Substitutions in a minibinder against GrpE

The surface our binder covers is a long, helical stretch of GrpE from a Deltaproteobacteria bacterium, where leucines, phenylalanines and alanines lie among charged and polar residues. The binder has 94 residues and two helices.

Target: MSQPKGPKVDLPDELVAELDKDVTSSEGDTRASSDEHAPAPAAPEEGATAAASAEERSPEEQLAEAQDRHLRLAAEFENFKRRALKERQDLFNYANENLVKELLSTVDNLERALEHARQTEEGDDIEKFLEGVELTYRSLMQVLEKAGVQKVEGRNEPFDPKVQEAIRRVPNKECEPGTVVEIYQPGYTLKDRLLRPALVAVSSRAGEESE

Starting binder: LVEFFTNLIELFEGNARFLKRAIAALDRYIREKREALAQNPAEAARLRAALGYLQLAYNSLRKTLASVRRYRRLAERQERRLRRAERRARGGHS

Predicted complex (target, then binder):
Amino acid sequence: MSQPKGPKVDLPDELVAELDKDVTSSEGDTRASSDEHAPAPAAPEEGATAAASAEERSPEEQLAEAQDRHLRLAAEFENFKRRALKERQDLFNYANENLVKELLSTVDNLERALEHARQTEEGDDIEKFLEGVELTYRSLMQVLEKAGVQKVEGRNEPFDPKVQEAIRRVPNKECEPGTVVEIYQPGYTLKDRLLRPALVAVSSRAGEESE
Amino acid sequence: LVEFFTNLIELFEGNARFLKRAIAALDRYIREKREALAQNPAEAARLRAALGYLQLAYNSLRKTLASVRRYRRLAERQERRLRRAERRARGGHS
């Protein structure tokens, strides 16, 4: 279970209670939202000293104010529902991020299998092996690309710490210091988010030893 | 809201179908190649690393399928909770 209590966040207990209250306040059974206001929460109007706060409001003004309160409460509930839906959608969209992160291991292993097979001398069995593995790899990559996954590269380009992590410095006289000279593990983004950085070696000034 | 979880469930079902097909294909491919190479030790040795990585890919796909099934079950539970809440809202009181 990589997802913690996210499902409960998806539908907070408060939202469930509000949904039950909607049934009780009768979107389908009771009419007039005033009826829902009238029972107990509205203080009885006789003798209730409406005088103190009052309210010299006519009955027509009192009705309008009650209707306004009901409309505001309904709007607030709809906004709450909309926010809860958006939060759940956001959570499930980013729960898919963990799925993609798990698939990166499969992609890495397929790439390593292809790499090692290509280092082997040619033959019919080797070529058929490469073809089958390549097809599976491309099918998986197509699914990832449709989901918005992009591979992070950058060999022979300046190091970009936004999407790369330098794990080794290598003395190199042939390029500017800070150039990516080796990619040990590709990185990936999902849409605009970094799933993992590329692990790279960067060049250093000639005469420095790598660590 | 229920429509959102229905769509999410369909997404996970499609992912599971794809993963099951990929797993079966890799399993068959690995088995067939190991059987074919059993009579050719030199070629089997040359492909040992590649076959090892294929086995790791197969293992990773199975782990991912288990995760997809967990997320699908989670989405199904949320959909059921929402459908029960909607039925209560329409007039089911206990």
């Amino acid at each position: 279970m990589s997802q913690p209590k996210g499902p409960k966040v998806d539908l907070p207990d408060e939202l469930v209670a509000e949904l039950d209250k909607d049934v009780t306040s009768s979107e389908g059974d009771t009419r007039a939202s005033s009826d829902e206001h009238a029972p107990a929460p509205a203080a009885p109007e006789e003798g209730a000293t409406a005088a103190a706060s009052a309210e010299e409001r006519s009955p027509e003004e009192q009705l309008a104010e009650a209707q306004d309160r009901h409309l505001r409460l309904a709007a607030e509930f709809e906004n709450f529902k909309r926010r809860a839906l958006k939060e759940r959608q956001d959570l499930f969209n980013y729960a898919n991020e963990n799925l993609v992160k798990e698939l990166l291991s499969t992609v890495d292993n397929l790439e390593r299998a292809l790499e090692h097979a290509r280092q082997t001398e040619e033959g019919d069995d080797i070529e058929k092996f490469l073809e089958g593995v390549e097809l599976t790899y491309r099918s998986l990559m197509q699914v990832l690309e449709k989901a918005g996954v992009q591979k992070v590269e950058g060999r022979n380009e300046p190091f970009d710490p936004k999407v790369q992590e330098a794990i080794r410095r290598v003395p190199n006289k042939e390029c500017e210091p800070g150039t990516v000279v080796e990619i040990y593990q590709p990185g990936y983004t999902l849409k605009d988010r970094l799933l993992r950085p590329a692990l790279v070696a960067v060049s250093s000034r000639a005469g420095e030893e790598s660590e | 809201l229920v429509e959102f979880f229905t769509n999410l469930i369909e997404l996970f079902e499609g992912n599971a179908r794809f993963l099951k097909r990929a797993i079966a294909a890799l399993d068959r491919y690995i088995r067939e190649k190991r059987e074919a190479l059993a009579q050719n030790p030199a070629e089997a040795a040359r492909l040992r690393a590649a076959l090892g990585y294929l086995q790791l890919a197969y293992n990773s796909l199975r782990k991912t399928l288990a995760s997809v099934r967990r997320y699908r079950r989670l989405a199904e539970r949320q959909e059921r909770r929402l459908r029960r809440a909607e039925r209560r809202a329409r007039g089911g009181h206990s």

Every structure and outcome here is computed, with no assay behind it. Each mutant is compared with its parent, the best design so far.

1. Binder Phe4, in helix 1, touches target Phe92. In helix 2, Ala57 meets target Leu110, and binder Arg88 has no steady partner. With F4L, A57I and R88W, is binding tightened or loosened? Result: loosened, by prediction, so the parent stays. Ile57 adds target Asn109 and Trp88 grazes target Leu73, but binder Phe18 and Leu26 lose contacts. Bulk at 57 may displace the binder, though no substitution is tested alone.

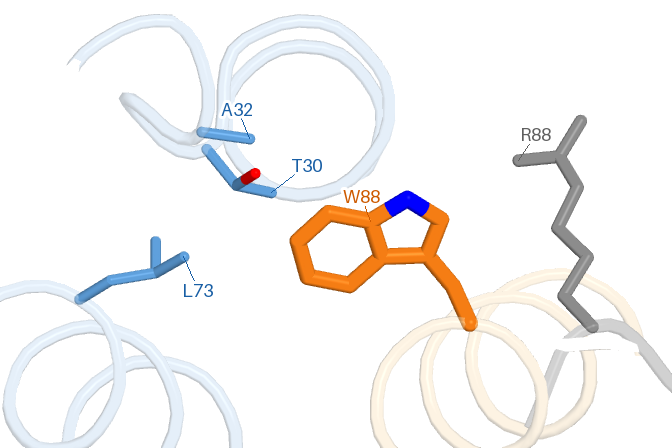
R88W near target Thr30, Ala32 and Leu73, with the old side chain gray, the new one orange and target residues blue. Only one of the repeated predictions is pictured each time, with dashes for its possible hydrogen bonds; a bond that most other predictions lack is treated as absent in the text.

2. Binder Leu1, in the opening loop, rests on target Leu85. Would you keep L1G or drop it? Result: either way; predicted binding hardly moves, and the parent stays. Glycine finds no steady partner and the pose shifts, suggesting that the original contact contributes little.

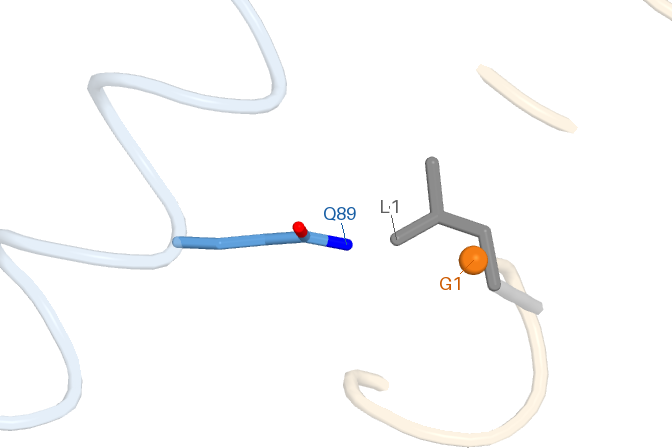
L1G beside target Gln89.

3. In helix 2, Leu54 sits against target Ala113, Phe129 and Val133, Leu56 touches target Asn109, and Ser67 hydrogen-bonds to target Glu102. Can you tell me whether L54D, L56I and S67T improve or worsen binding? Result: they greatly worsen predicted binding and are dropped. No reliable pose emerges. Burying a charge at 54 is a plausible cause, but the other substitutions may contribute.

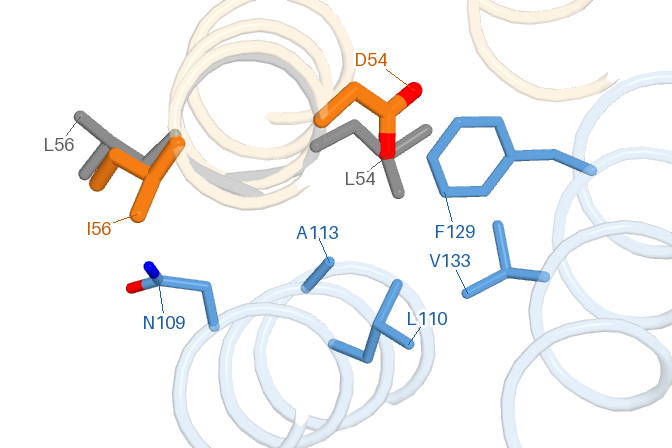
L54D and L56I laid onto the parent's pose, near target Asn109, Ala113, Phe129 and Val133.

4. Binder Phe18, in helix 1, covers target Leu140 and Val143. In helix 2, Ala57 meets target Leu110, and binder Arg70 lacks a steady contact. Rank the F18A, A57L, R70F mutant against the parent: which binds more strongly? Result: the parent, by a wide predicted margin. The mutant cannot be placed with confidence. Losing an aromatic contact, crowding position 57, or both could explain it.

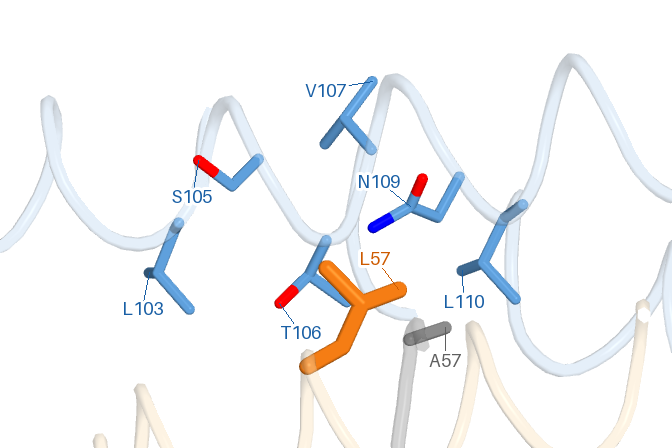
A57L laid onto the parent's pose, near target Thr106, Asn109 and Leu110.

5. Return to binder Phe4, lying against target Phe92. With F4E alone, is binding tightened or loosened? Result: tightened, by the look of the prediction, and this becomes the parent. Glu4 brushes target Leu85 and Arg88. As the pose shifts, binder Leu1, Leu8 and Leu82 gain target Lys81, Leu91 and Phe80, respectively. The benefit may come from this repositioning, or from placing an acid near an arginine.

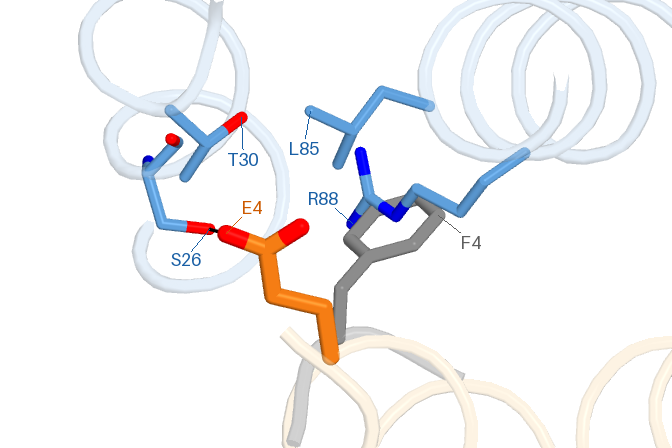
F4E near target Leu85 and Arg88.

6. Phe12 in helix 1 touches target Ala95. In helix 2, Tyr53 lies across target Arg112, Ala113 and His116, while binder Tyr71 meets target Tyr94, Ala95 and Leu99. Would you keep the F12I, Y53I, Y71M mutant or drop it? Result: drop it; predicted binding suffers badly. The pose is too uncertain to read. Removing three rings probably costs packing surface, but we cannot apportion the loss.

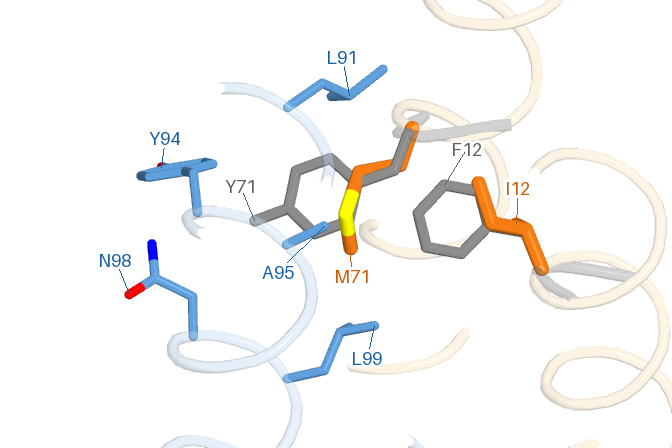
Y71M and F12I laid onto the parent's pose, near target Tyr94, Ala95 and Leu99.

7. Leu19 in helix 1 grazes target Leu103. Late in helix 2, Arg81 brushes target Phe80 and Glu87, and binder Glu86 touches target Phe77. Do L19M, R81Y and E86F improve or worsen binding? Result: neither; the prediction looks neutral, and the parent stays. Met19 settles against target Leu103, Tyr81 meets target Val23 and Phe80, and binder Phe86 retains target Phe77. The contacts don't explain why this extra packing brings no gain.

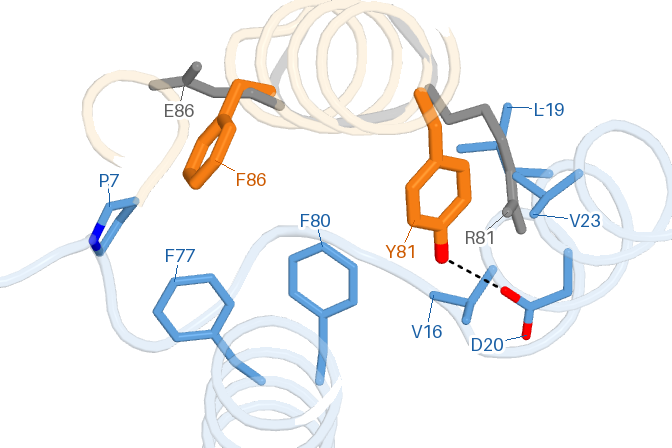
R81Y and E86F near target Val23, Phe77 and Phe80.

8. In helix 2, Leu74 touches target Leu91, and binder Ala85 meets target Phe77 and Phe80. Rank L74T with A85L against the parent: which binds more strongly? Result: neither; they are predicted to be equivalent, so the parent stays. Both positions keep their partners, and Thr74 adds target Glu87. Elsewhere, binder Glu4 gains a salt bridge to target Arg88 while binder Ser67 loses its hydrogen bond, so gains and losses may cancel.

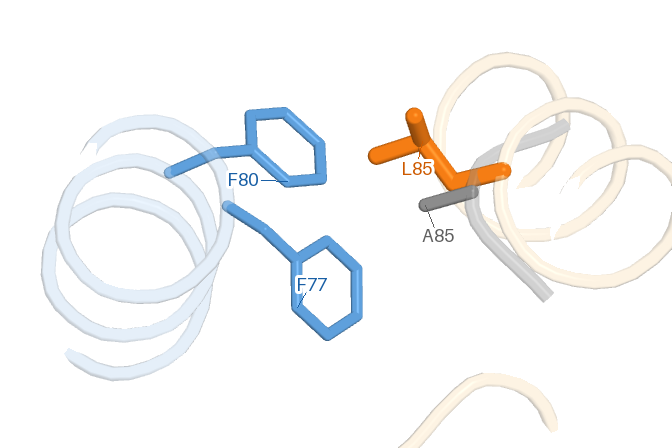
A85L beside target Phe77 and Phe80.

9. Binder Leu54 still sits among target Ala113, Phe129 and Val133, and binder Ser67 bonds to target Glu102. With L54Y and S67Y, is binding tightened or loosened? Result: greatly loosened, as modelled, so both are dropped. Tyr54 hydrogen-bonds to target Ala113's backbone but loses its other two partners. Tyr67 touches target Pro12 and Glu102 without the hydrogen bond. Tyrosine may be too large at either site.

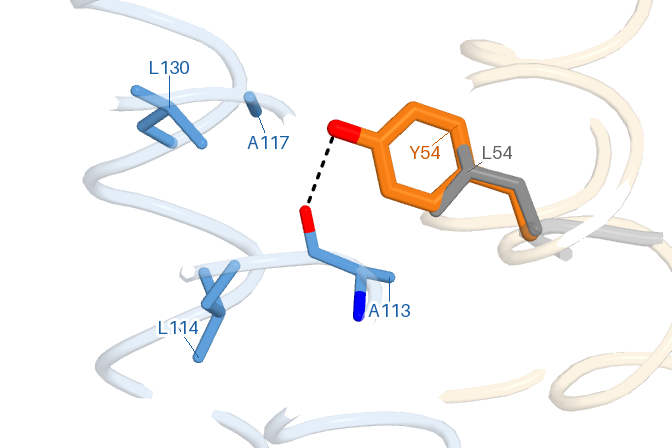
L54Y near target Ala113, Leu114, Ala117 and Leu130.

10. Binder Tyr53 covers target Arg112, Ala113 and His116. Along the same helix, Thr64 hydrogen-bonds to target Glu102 and touches target Leu103, while binder Ala85 meets target Phe77 and Phe80. Would you keep the Y53E, T64F, A85L mutant or drop it? Result: keep it; predicted binding improves, giving a new parent. In a different pose, Glu53 forms a salt bridge with target Arg112, Phe64 covers target Leu99 and Leu103, and binder Leu85 meets target Val23 and Phe77. A ring against two leucines plausibly helps, though none of the three earns separate credit.

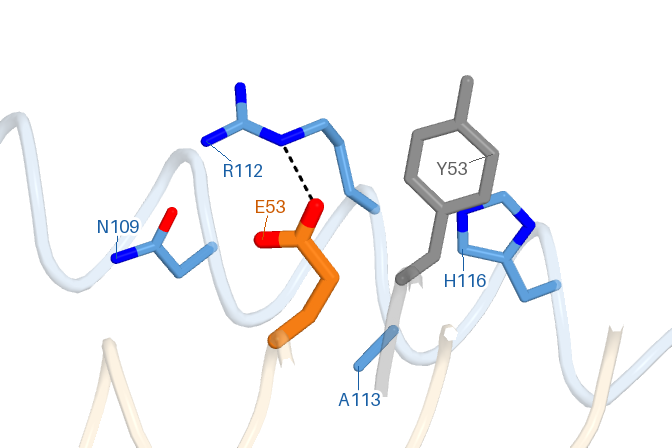
Y53E near target Arg112, Ala113 and His116.

11. Binder Phe12 now nestles among target Leu103, Leu140 and Val143. Can you tell me whether F12L improves or worsens binding? Result: it sharply worsens predicted binding, so Phe12 stays. Leucine only skims target Leu140, and binder Glu43 and Ser60 lose interactions as the pose shifts. This patch seems to need phenylalanine's reach as well as its hydrophobicity.

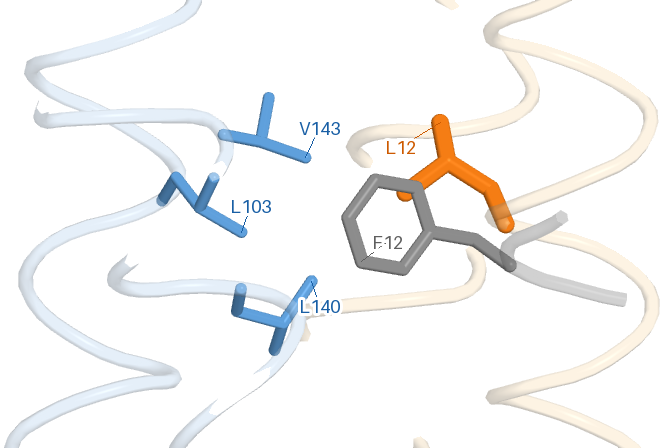
F12L near target Leu103, Leu140 and Val143.

12. Leu8 in helix 1 grazes target Val143, while binder Glu53 pairs with target Arg112 and touches target Ala113. Rank L8R with E53Y against the parent: which binds more strongly? Result: the mutant is predicted to be stronger and becomes the parent. Arg8 lightly contacts target Asn96 and Leu99. The restored Tyr53 spans target Asn109, Arg112, Ala113 and His116. Broad packing may outweigh the salt bridge, although Arg8 could also contribute.

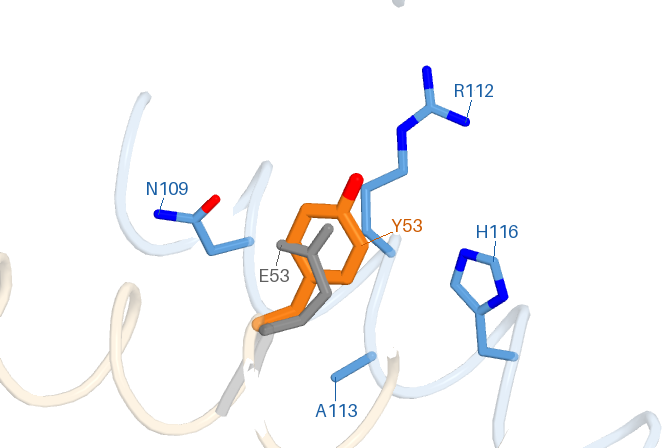
E53Y near target Asn109, Arg112, Ala113 and His116.

13. Leu11 in helix 1 skims target Ser139 and Val143. In helix 2, Phe64 covers target Leu99, Glu102 and Leu103, and binder Leu82 meets target Ala84 and Leu85. With L11F, F64Q and L82N, is binding tightened or loosened? Result: much loosened, by prediction, and the parent stays. Phe11 meets target Phe92 and Asn96, binder Gln64 hydrogen-bonds to target Leu99's backbone, and Asn82 makes only glancing contacts. Binder Phe12 also leaves target Leu140 and Val143, so lost hydrophobic packing is a likely cause.

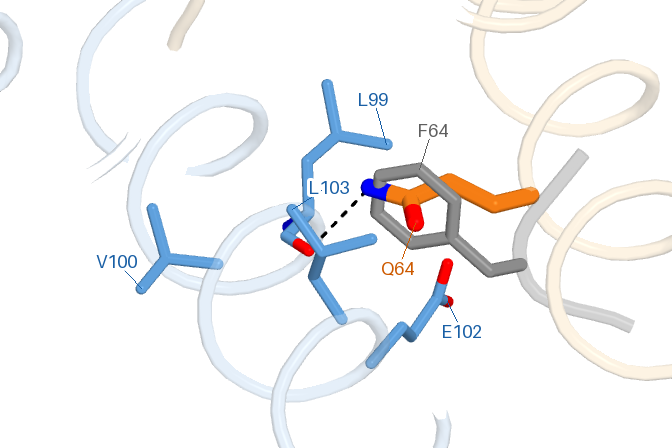
F64Q near target Leu99, Glu102 and Leu103.

14. Asn15 in helix 1 touches target Thr136 and hydrogen-bonds to target Ser139. Would you keep N15K or drop it? Result: either way; predicted binding is about the same, and the parent stays. Lysine preserves both contacts, which may explain the tolerance, though binder Leu19 loses target Thr136.

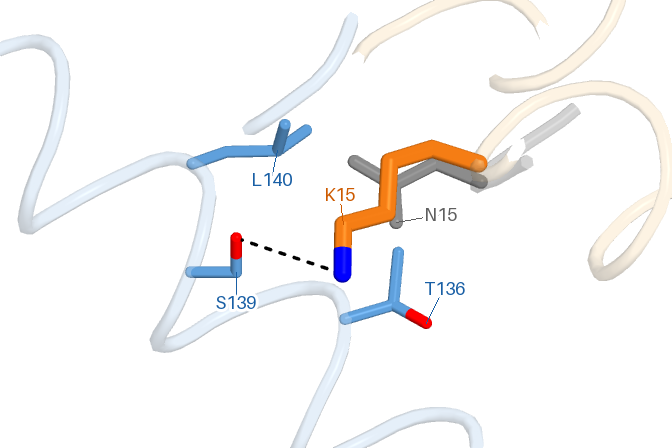
N15K near target Thr136, Ser139 and Leu140.

15. Binder Glu4 touches target Phe92, and binder Ala57 meets target Asn109 and Leu110. Binder Tyr71 contacts target Pro12, Leu91, Ala95 and Leu99 and hydrogen-bonds to target Asn98. Do E4D, A57F and Y71F improve or worsen binding? Result: they greatly worsen predicted binding and are dropped. Asp4 has no steady partner, Phe57 presses on target Thr106 and Leu110, and binder Phe71 retains only target Leu91 and Ala95. The shorter acid, added bulk and missing hydroxyl could each matter.

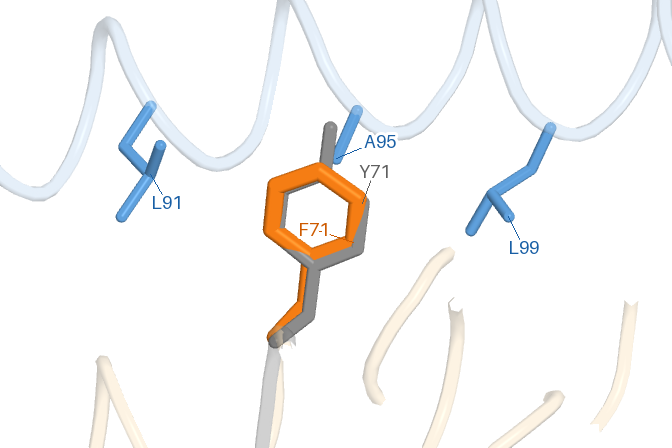
Y71F near target Leu91, Ala95 and Leu99.

The best design is mutant 12, which carries F4E, L8R, T64F and A85L. It is predicted to bind far better than the start, with a confidently modelled interface.

Final binder: LVEEFTNRIELFEGNARFLKRAIAALDRYIREKREALAQNPAEAARLRAALGYLQLAYNSLRKFLASVRRYRRLAERQERRLRRLERRARGGHS

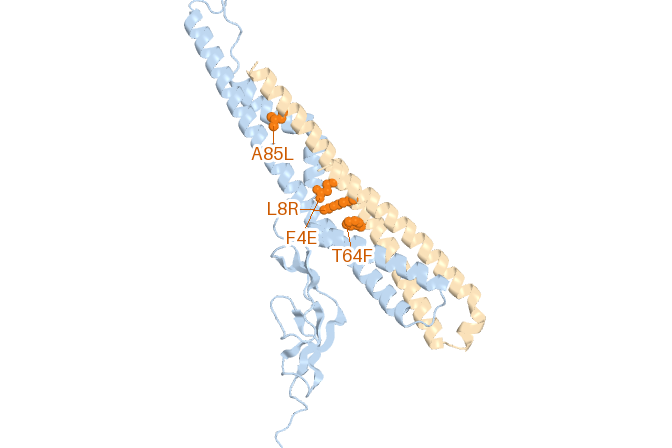
The final complex, with the target pale blue, the binder pale orange and side chains that differ from the start as orange spheres.

So what does GrpE want? The predictions favor aromatic rings on its hydrophobic patches: most clearly binder Phe12 against target Leu140 and Val143, and probably binder Phe64 against target Leu99 and Leu103. They also prefer glutamate to phenylalanine at binder position 4, while position 15 accepts asparagine or lysine.

Less certainly, because these positions change only in combinations, they favor a binder with broadly packed tyrosines at 53 and 71, leucine at 54, a small alanine at 57 and a hydrogen-bonding serine at 67. They argue against shrinking Phe12, putting charge or a large ring at 54, enlarging Ala57, or making 64 and 82 polar together.